# Reading the interface of a minibinder for an Acinetobacter DUF4375 protein

The target was a DUF4375 domain-containing protein from Acinetobacter.

Target sequence: MYDIEKAIFKVKLELETITPEEIQRWAIEALEKDPSNDLALEICFLSTPEQVTTYFNQLSRNLFNTGLIKESVNNFLKDYVEKHLELVKSQELLFPFLQKLLALSKAVENEDLFELLNYYDDQFYLSFEGYTPSEPDDVFKEFINDLKDFLSTQI

Starting minibinder: GVTLEDAIYEALDAREQVKNPYFKRVYAALIKSVRRHKGKMSDDELINIIVTVIIRIEGLPPGDPNALNVSEEQIAALREIVARRYKHHRQ

Computed backbone of the complex, before any changes:
Amino acid sequence: MYDIEKAIFKVKLELETITPEEIQRWAIEALEKDPSNDLALEICFLSTPEQVTTYFNQLSRNLFNTGLIKESVNNFLKDYVEKHLELVKSQELLFPFLQKLLALSKAVENEDLFELLNYYDDQFYLSFEGYTPSEPDDVFKEFINDLKDFLSTQI
Amino acid sequence: GVTLEDAIYEALDAREQVKNPYFKRVYAALIKSVRRHKGKMSDDELINIIVTVIIRIEGLPPGDPNALNVSEEQIAALREIVARRYKHHRQ
């Protein structure tokens, strides 16, 4: 079953944690190990990075509707968030991080995730601009707690 | 005219002479994979995998029967050509 692997590659591309070239190399290595690997056979025909990007952009969004795939995506996202906690505390790094997650939520059509991220995008803007009594550090703690809880219960 | 065997020989020869280094690596990976599965699969299974991958990589008609206009005899000829190539690459 390669649907979980397809979904994770698409998420990695959206988050820019893998390049199309790295996926091409993976496909060649996977074919070397197992010539019947269907995903590697689909990808090995994609001789340019642009073809790989198009392949994953055209995947059905219904791919992300199964519980096993949702669980796998949520587990990957929890690890991704954990790795980025210290890097995104400043305003200059936080908003690009949020924009990547917002784009991902649209790409996989996860409306509840999009709403959560959009809410905190607004709360961070208001806090950094001084329009609320909440300090950015307090908003950040709430954001991470809510996001981790969401990713743990969205199965 | 051009026979199916002539077209297959030309496609196989062009593949070995293709300047695209990406497809050369895919073909090399296929040959290494065939070597690793020797004794785990029958020779017929390995040849079928090679033929399937060559058809999909080299731009021969896809496995869709409506897109592939070849007889069983022509398919057997392709298998024979691939088998000779397979034995050569295994040595």

None of these binders was made or assayed, so every structure and outcome is a prediction.

## Helices 2 and 3 against the target

In the mutant with Asn20Asp, Leu30Phe and Ser33Asn, predicted recognition of the target was far poorer than in the starting design, which remained the template (the best design so far). On binder helix 2, Leu30 and Ser33 had rested against target Pro35, and Ser33 had hydrogen-bonded to the target backbone at Leu31 and Glu32. Larger side chains may have crowded this spot, but the mutant had no reliable pose to inspect.

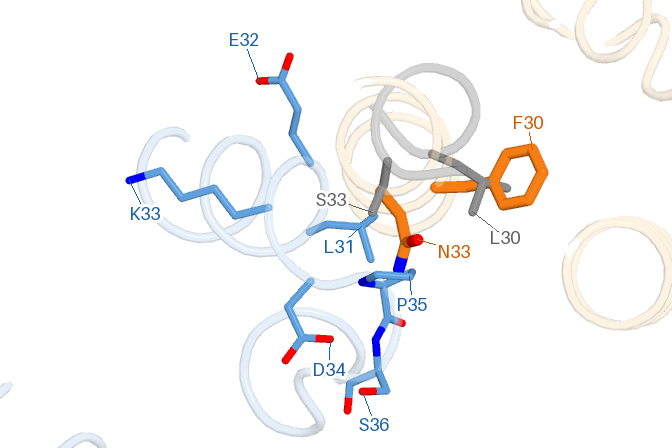
Ser33Asn and Leu30Phe overlaid on the template pose near target Leu31, Glu32 and Pro35, with old side chains gray, new ones orange and target residues blue. Here and below, any dashes link polar atoms that lie close in one sampled model; the description keeps to bonds found in a majority of the models.

The binder with Arg56Asp and Ile57Arg was predicted to underperform the template badly. Arg56, on helix 3, had lain against target Phe45, while Ile57 had no lasting contact. No convincing complex emerged, perhaps because aspartate is too short to cover the aromatic ring and brings negative charge near target Glu42.

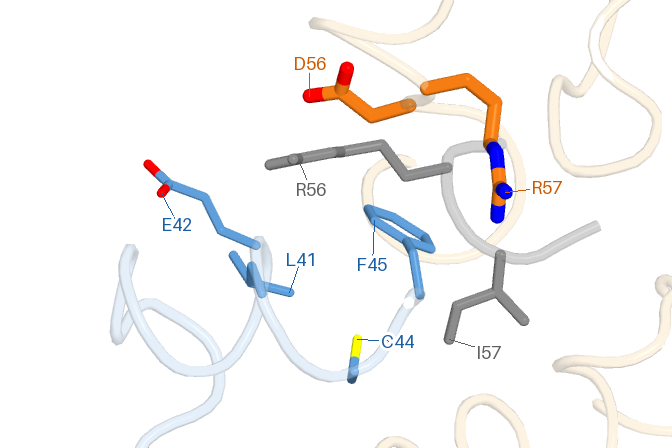
Arg56Asp and Ile57Arg overlaid on the template pose near target Glu42 and Phe45.

The outcome of Tyr22Gln with His37Trp was a large loss in modelled engagement. Binder Tyr22 had touched target Gln24, Ile28, Cys44 and Ser47 and hydrogen-bonded to the Cys44 backbone. At the other end of helix 2, His37 had met target Pro35. Removing one ring or enlarging the other could explain why the pose became uncertain.

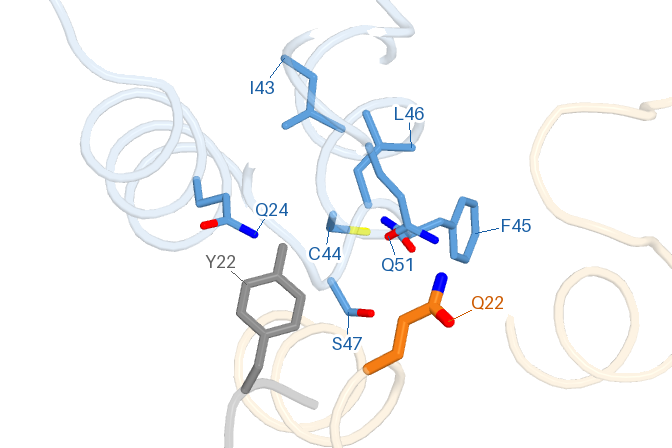
Tyr22Gln overlaid on the template pose near target Gln24, Cys44 and Ser47.

Together, Tyr22Asn and Ser33His sharply reduced predicted engagement and left no dependable pose. Both replaced residues that had hydrogen-bonded to the target backbone. Asparagine may have lacked the reach of tyrosine, and histidine may have been too bulky beside target Pro35.

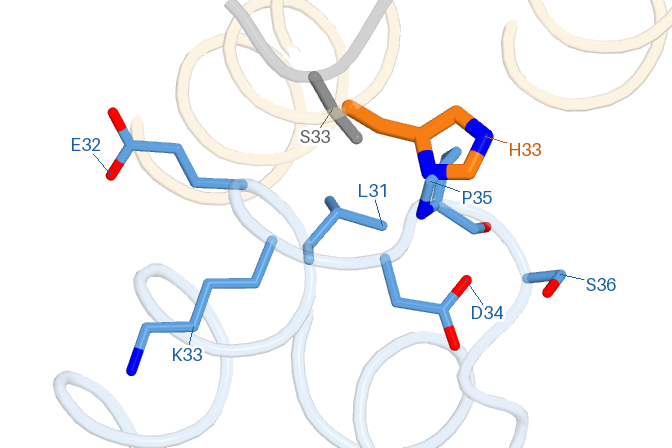
Ser33His overlaid on the template pose near target Leu31, Glu32 and Pro35.

With Ile49Asn and Ile57Tyr, the binder was expected to hold the target far more loosely. Ile49 had given helix 3 a nonpolar contact with target Pro35, for which asparagine was probably a poor substitute. Without a trustworthy pose, the added tyrosine could not be ruled out as the cause.

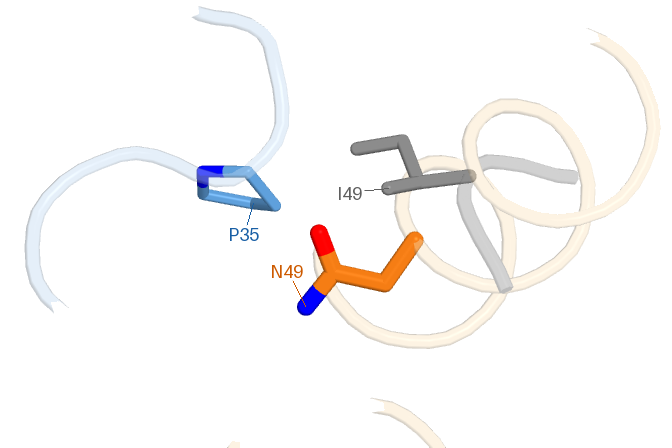
Ile49Asn overlaid on the template pose near target Pro35.

## The binder face around target Cys44

In the mutant with Tyr22Arg and Ala29Ser, computed recognition was far poorer than in the template, still the starting design. A flexible, charged chain replaced the ring beside target Cys44, and a hydroxyl was added where binder Ala29 had touched target Glu32. Either could have cost the binder its well-defined placement.

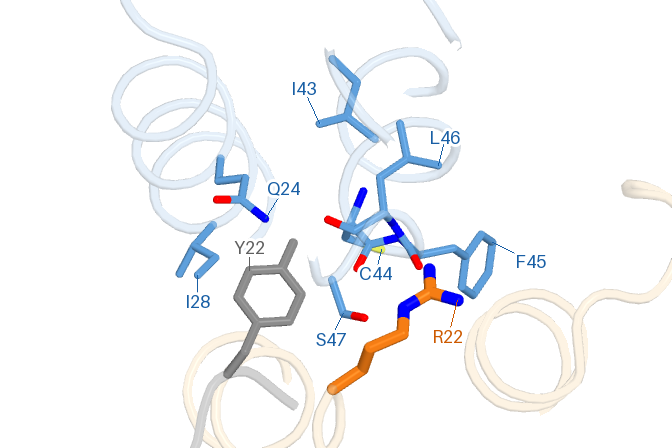
Tyr22Arg overlaid on the template pose near target Ile28, Cys44 and Ser47.

The binder with Tyr22His and Leu78Tyr was predicted to outbind the template, and took its place. His22 gave up packing against target Gln24 and Cys44 but kept Ile28, Ser47 and the hydrogen bond to the Cys44 backbone. Binder Arg25 and Ala29 now reached target Ile28, and binder Val53 reached target Phe45. A smaller polar ring may have let the helices settle closer. Tyr78, on helix 4, made no persistent target contact, although an indirect contribution remained possible.

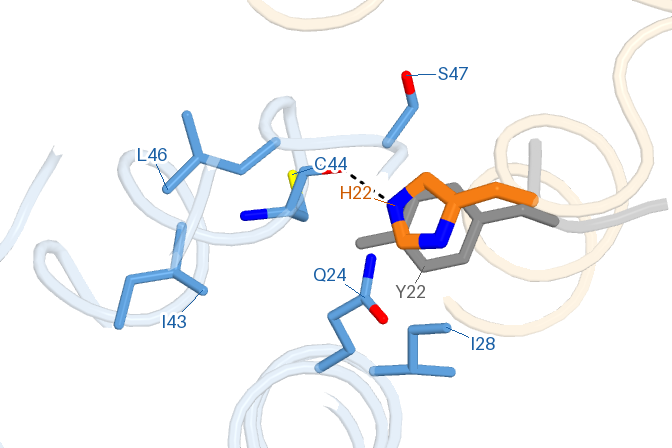
Tyr22His beside target Gln24, Ile28, Cys44 and Ser47.

The outcome of Val26Phe with Leu60Gly was an improvement in predicted engagement, and both were carried forward. In the template, Val26 had touched only target Cys44, whereas Phe26 spread across Leu31, Leu41, Cys44 and Phe45. Covering this hydrophobic patch plausibly outweighed the contacts that binder His22, Arg25 and Ala29 lost with target Ile28. Loop position 60 had no stable contact before or after, and its share was not isolated.

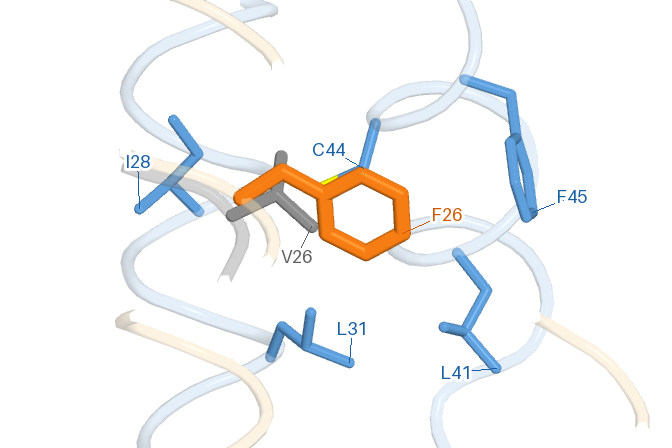
Val26Phe beside target Leu31, Leu41, Cys44 and Phe45.

## The target's Pro35 loop and the ends of helix 2

Combining His37Tyr, Glu45Tyr and His88Arg greatly improved modelled engagement, and all three entered the template. Tyr37 kept the hydrogen bond to the backbone of target Lys33 and extended its packing from Pro35 to Asp34. Binder Tyr45 met target Ser36, as did binder Met41, while Arg88 stayed off the interface. Binder Ile49 traded target Pro35 and Ser36 for Leu41, and binder Ser33 lost its bond to target Glu32. The tyrosines may have covered the loop more fully, and removing a glutamate may have suited this acidic surface.

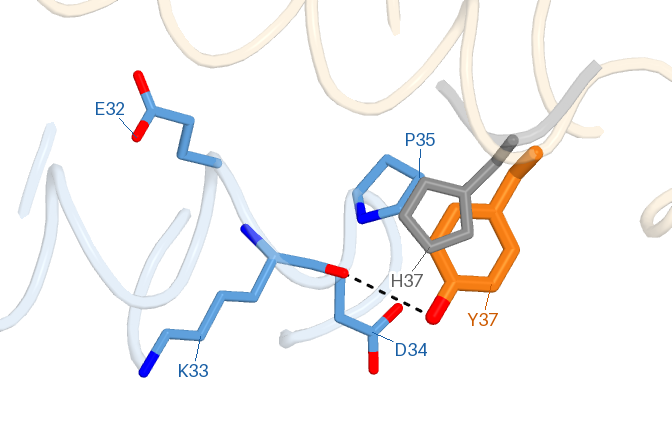
His37Tyr beside target Lys33, Asp34 and Pro35.

With His22Val, Arg36Trp and Gly63Ser, predicted binding was far looser, and no pose was credible. In the new template, His22 had hydrogen-bonded to the target backbone at Cys44 and Leu46, and Arg36 had done so at Glu32 and Lys33. A valine side chain cannot make such bonds, and tryptophan offers fewer donors than arginine. These seemed likelier causes than the change at Gly63, which had only grazed target Leu46.

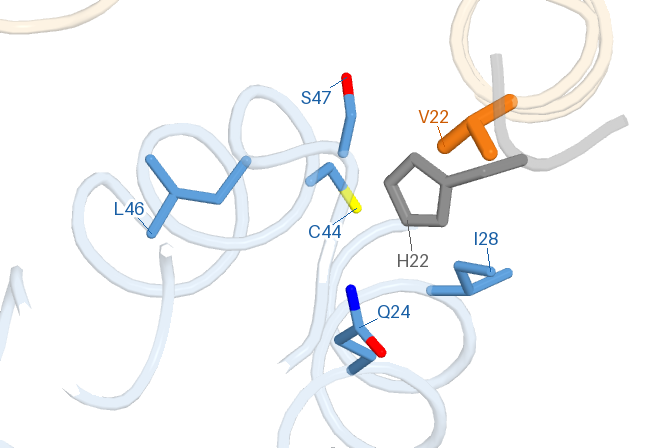
His22Val beside target Ile28, Cys44, Leu46 and Ser47.

In the mutant with Asn20Ala and Ser33Phe, modelled recognition was far poorer than in the template. Binder Asn20 had merely brushed target Ser47, but Ser33 had sat against target Glu32 and Pro35 while bonding to the Leu31 backbone. Phenylalanine lacks the hydroxyl and probably did not fit, which would explain the unresolved pose.

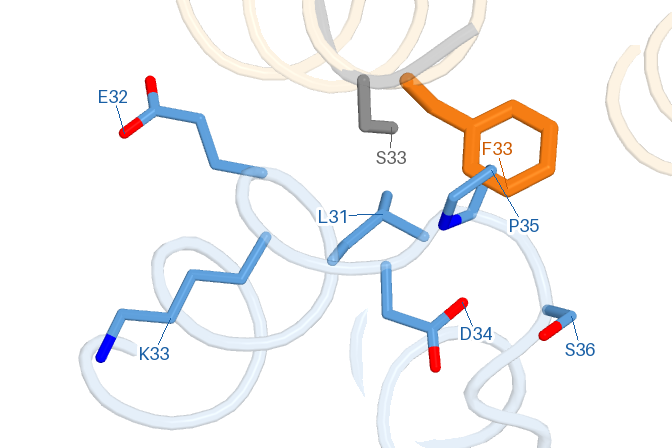
Ser33Phe overlaid on the template pose near target Leu31, Glu32 and Pro35.

## Around target Phe45

The binder with Arg25Gln, Arg56Val and Ile57Val fell far below the template in predicted binding and could not be placed reliably. Arg56 and Ile57 had both come to rest on target Phe45, with Arg56 also forming a salt bridge to target Glu42. The valines removed the charge and shortened both side chains, which probably mattered more than the faint contact between binder Arg25 and target Ile28.

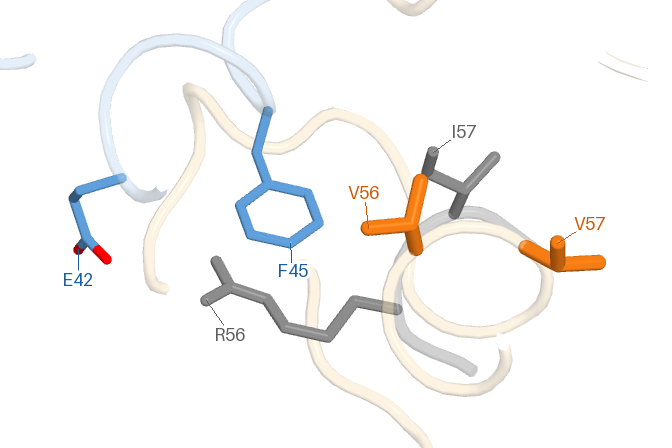
Arg56Val and Ile57Val overlaid on the template pose near target Glu42 and Phe45.

The outcome of Asn20Thr, Phe23Trp and Pro62Ser was a large loss in computed engagement, with no clear pose. Binder Phe23 had leaned on target Phe45 and Ser47, while the two loop residues hardly met the target. Tryptophan may have been too large there, though losing proline could also have loosened a binder loop.

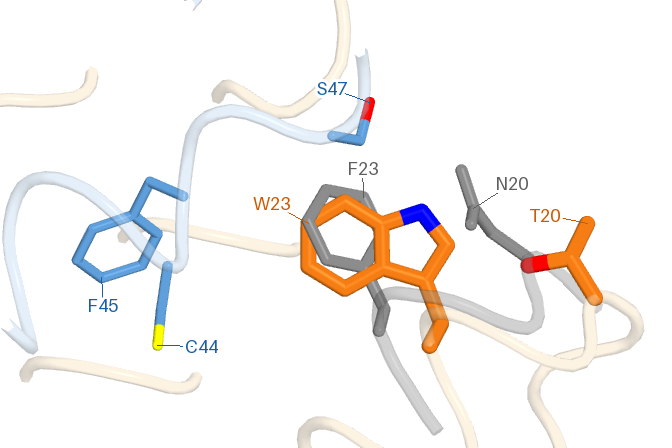
Phe23Trp and Asn20Thr overlaid on the template pose near target Cys44, Phe45 and Ser47.

## The middle of helix 2 and its neighbours

Pairing Ser33Thr with Met41Ala sharply reduced predicted engagement and left the binder's position in doubt. Threonine kept a hydroxyl but added a methyl group close to the target backbone. Alanine removed most of a side chain that had covered target Pro35 and Ser36. Crowding and lost packing were both plausible.

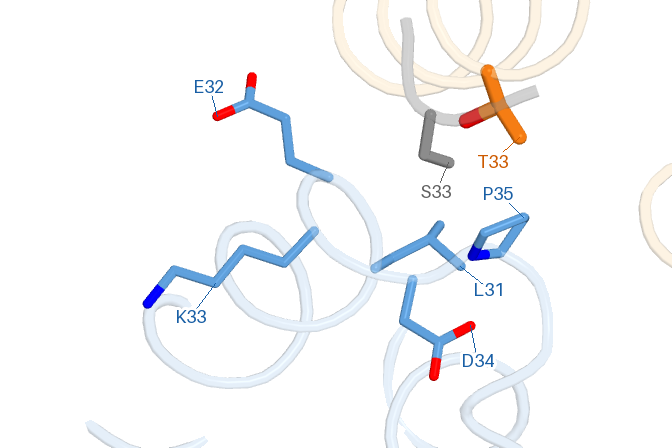
Ser33Thr overlaid on the template pose near target Leu31, Glu32 and Pro35.

With Ser33Ala, Tyr45Phe and Asn66His, the binder was expected to hold the target far more loosely. The pose shifted, and Ala33, lacking the hydrogen bond, only skimmed target Leu31, Pro35 and Leu41. Binder Phe45 lost target Ser36, binder Met41 left the target loop, and binder Ile49 left target Leu41. Position 66 had no steady contact in either form. This suggested that one or both missing hydroxyls had helped position the binder.

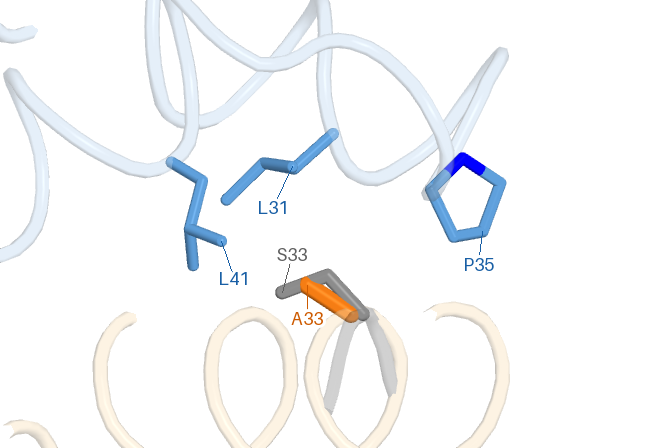
Ser33Ala near target Leu31, Pro35 and Leu41, with the template overlaid on the mutant's pose.

In the mutant with Phe26Arg, Lys32Arg and Arg36Asp, predicted recognition was far poorer, and no convincing complex formed. Arg26 would bring charge into the hydrophobic patch, and Asp36 could not replace arginine's side-chain hydrogen bond donors near the target backbone. Lys32Arg seemed milder, since it kept the charge used in a salt bridge with target Glu32.

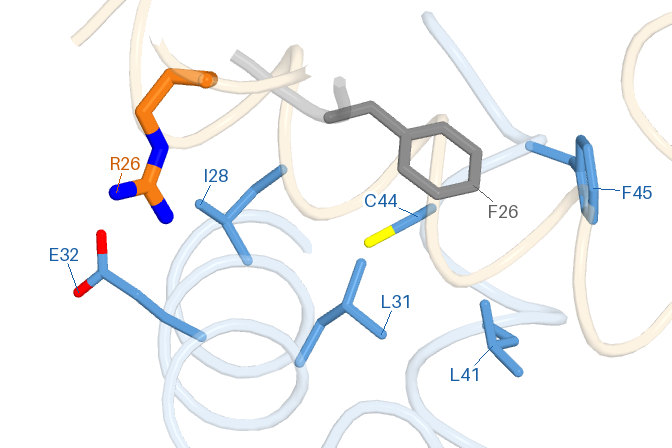
Phe26Arg overlaid on the template pose near target Leu31, Leu41, Cys44 and Phe45.

## The whole interface

The best design carried Tyr22His, Val26Phe, His37Tyr, Glu45Tyr, Leu60Gly, Leu78Tyr and His88Arg. It had a confidently modelled interface and was predicted to bind far better than the starting design.

Its sequence: GVTLEDAIYEALDAREQVKNPHFKRFYAALIKSVRRYKGKMSDDYLINIIVTVIIRIEGGPPGDPNALNVSEEQIAAYREIVARRYKRHRQ

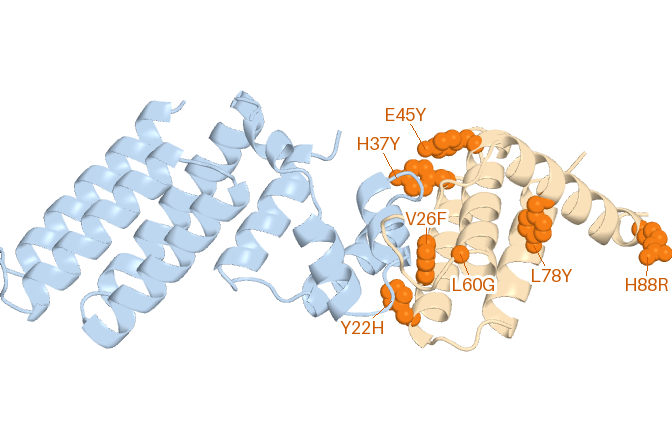
The final complex, with the target pale blue, the binder pale orange and side chains that differ from the start as orange spheres.

The predictions favored a binder whose helix 2 combined hydrophobic packing with hydrogen bonds to the target backbone. Phenylalanines at 23 and 26 covered the patch around target Phe45. The hydrogen bonds came from a compact polar ring at 22, a small serine at 33, arginine at 36 and tyrosine at 37. Binder Met41 and Tyr45 covered the target's Pro35 loop, and nonpolar residues at 49, 53 and 57 met target Leu41 and Phe45. Positive side chains at 32 and 56 paired with target Glu32 and Glu42.

Because substitutions always came in groups, each preference was an inference. The predictions argued against replacing binder Ser33, removing the ring at 22, enlarging Phe23, putting charge at 26, or giving up the arginines at 36 and 56.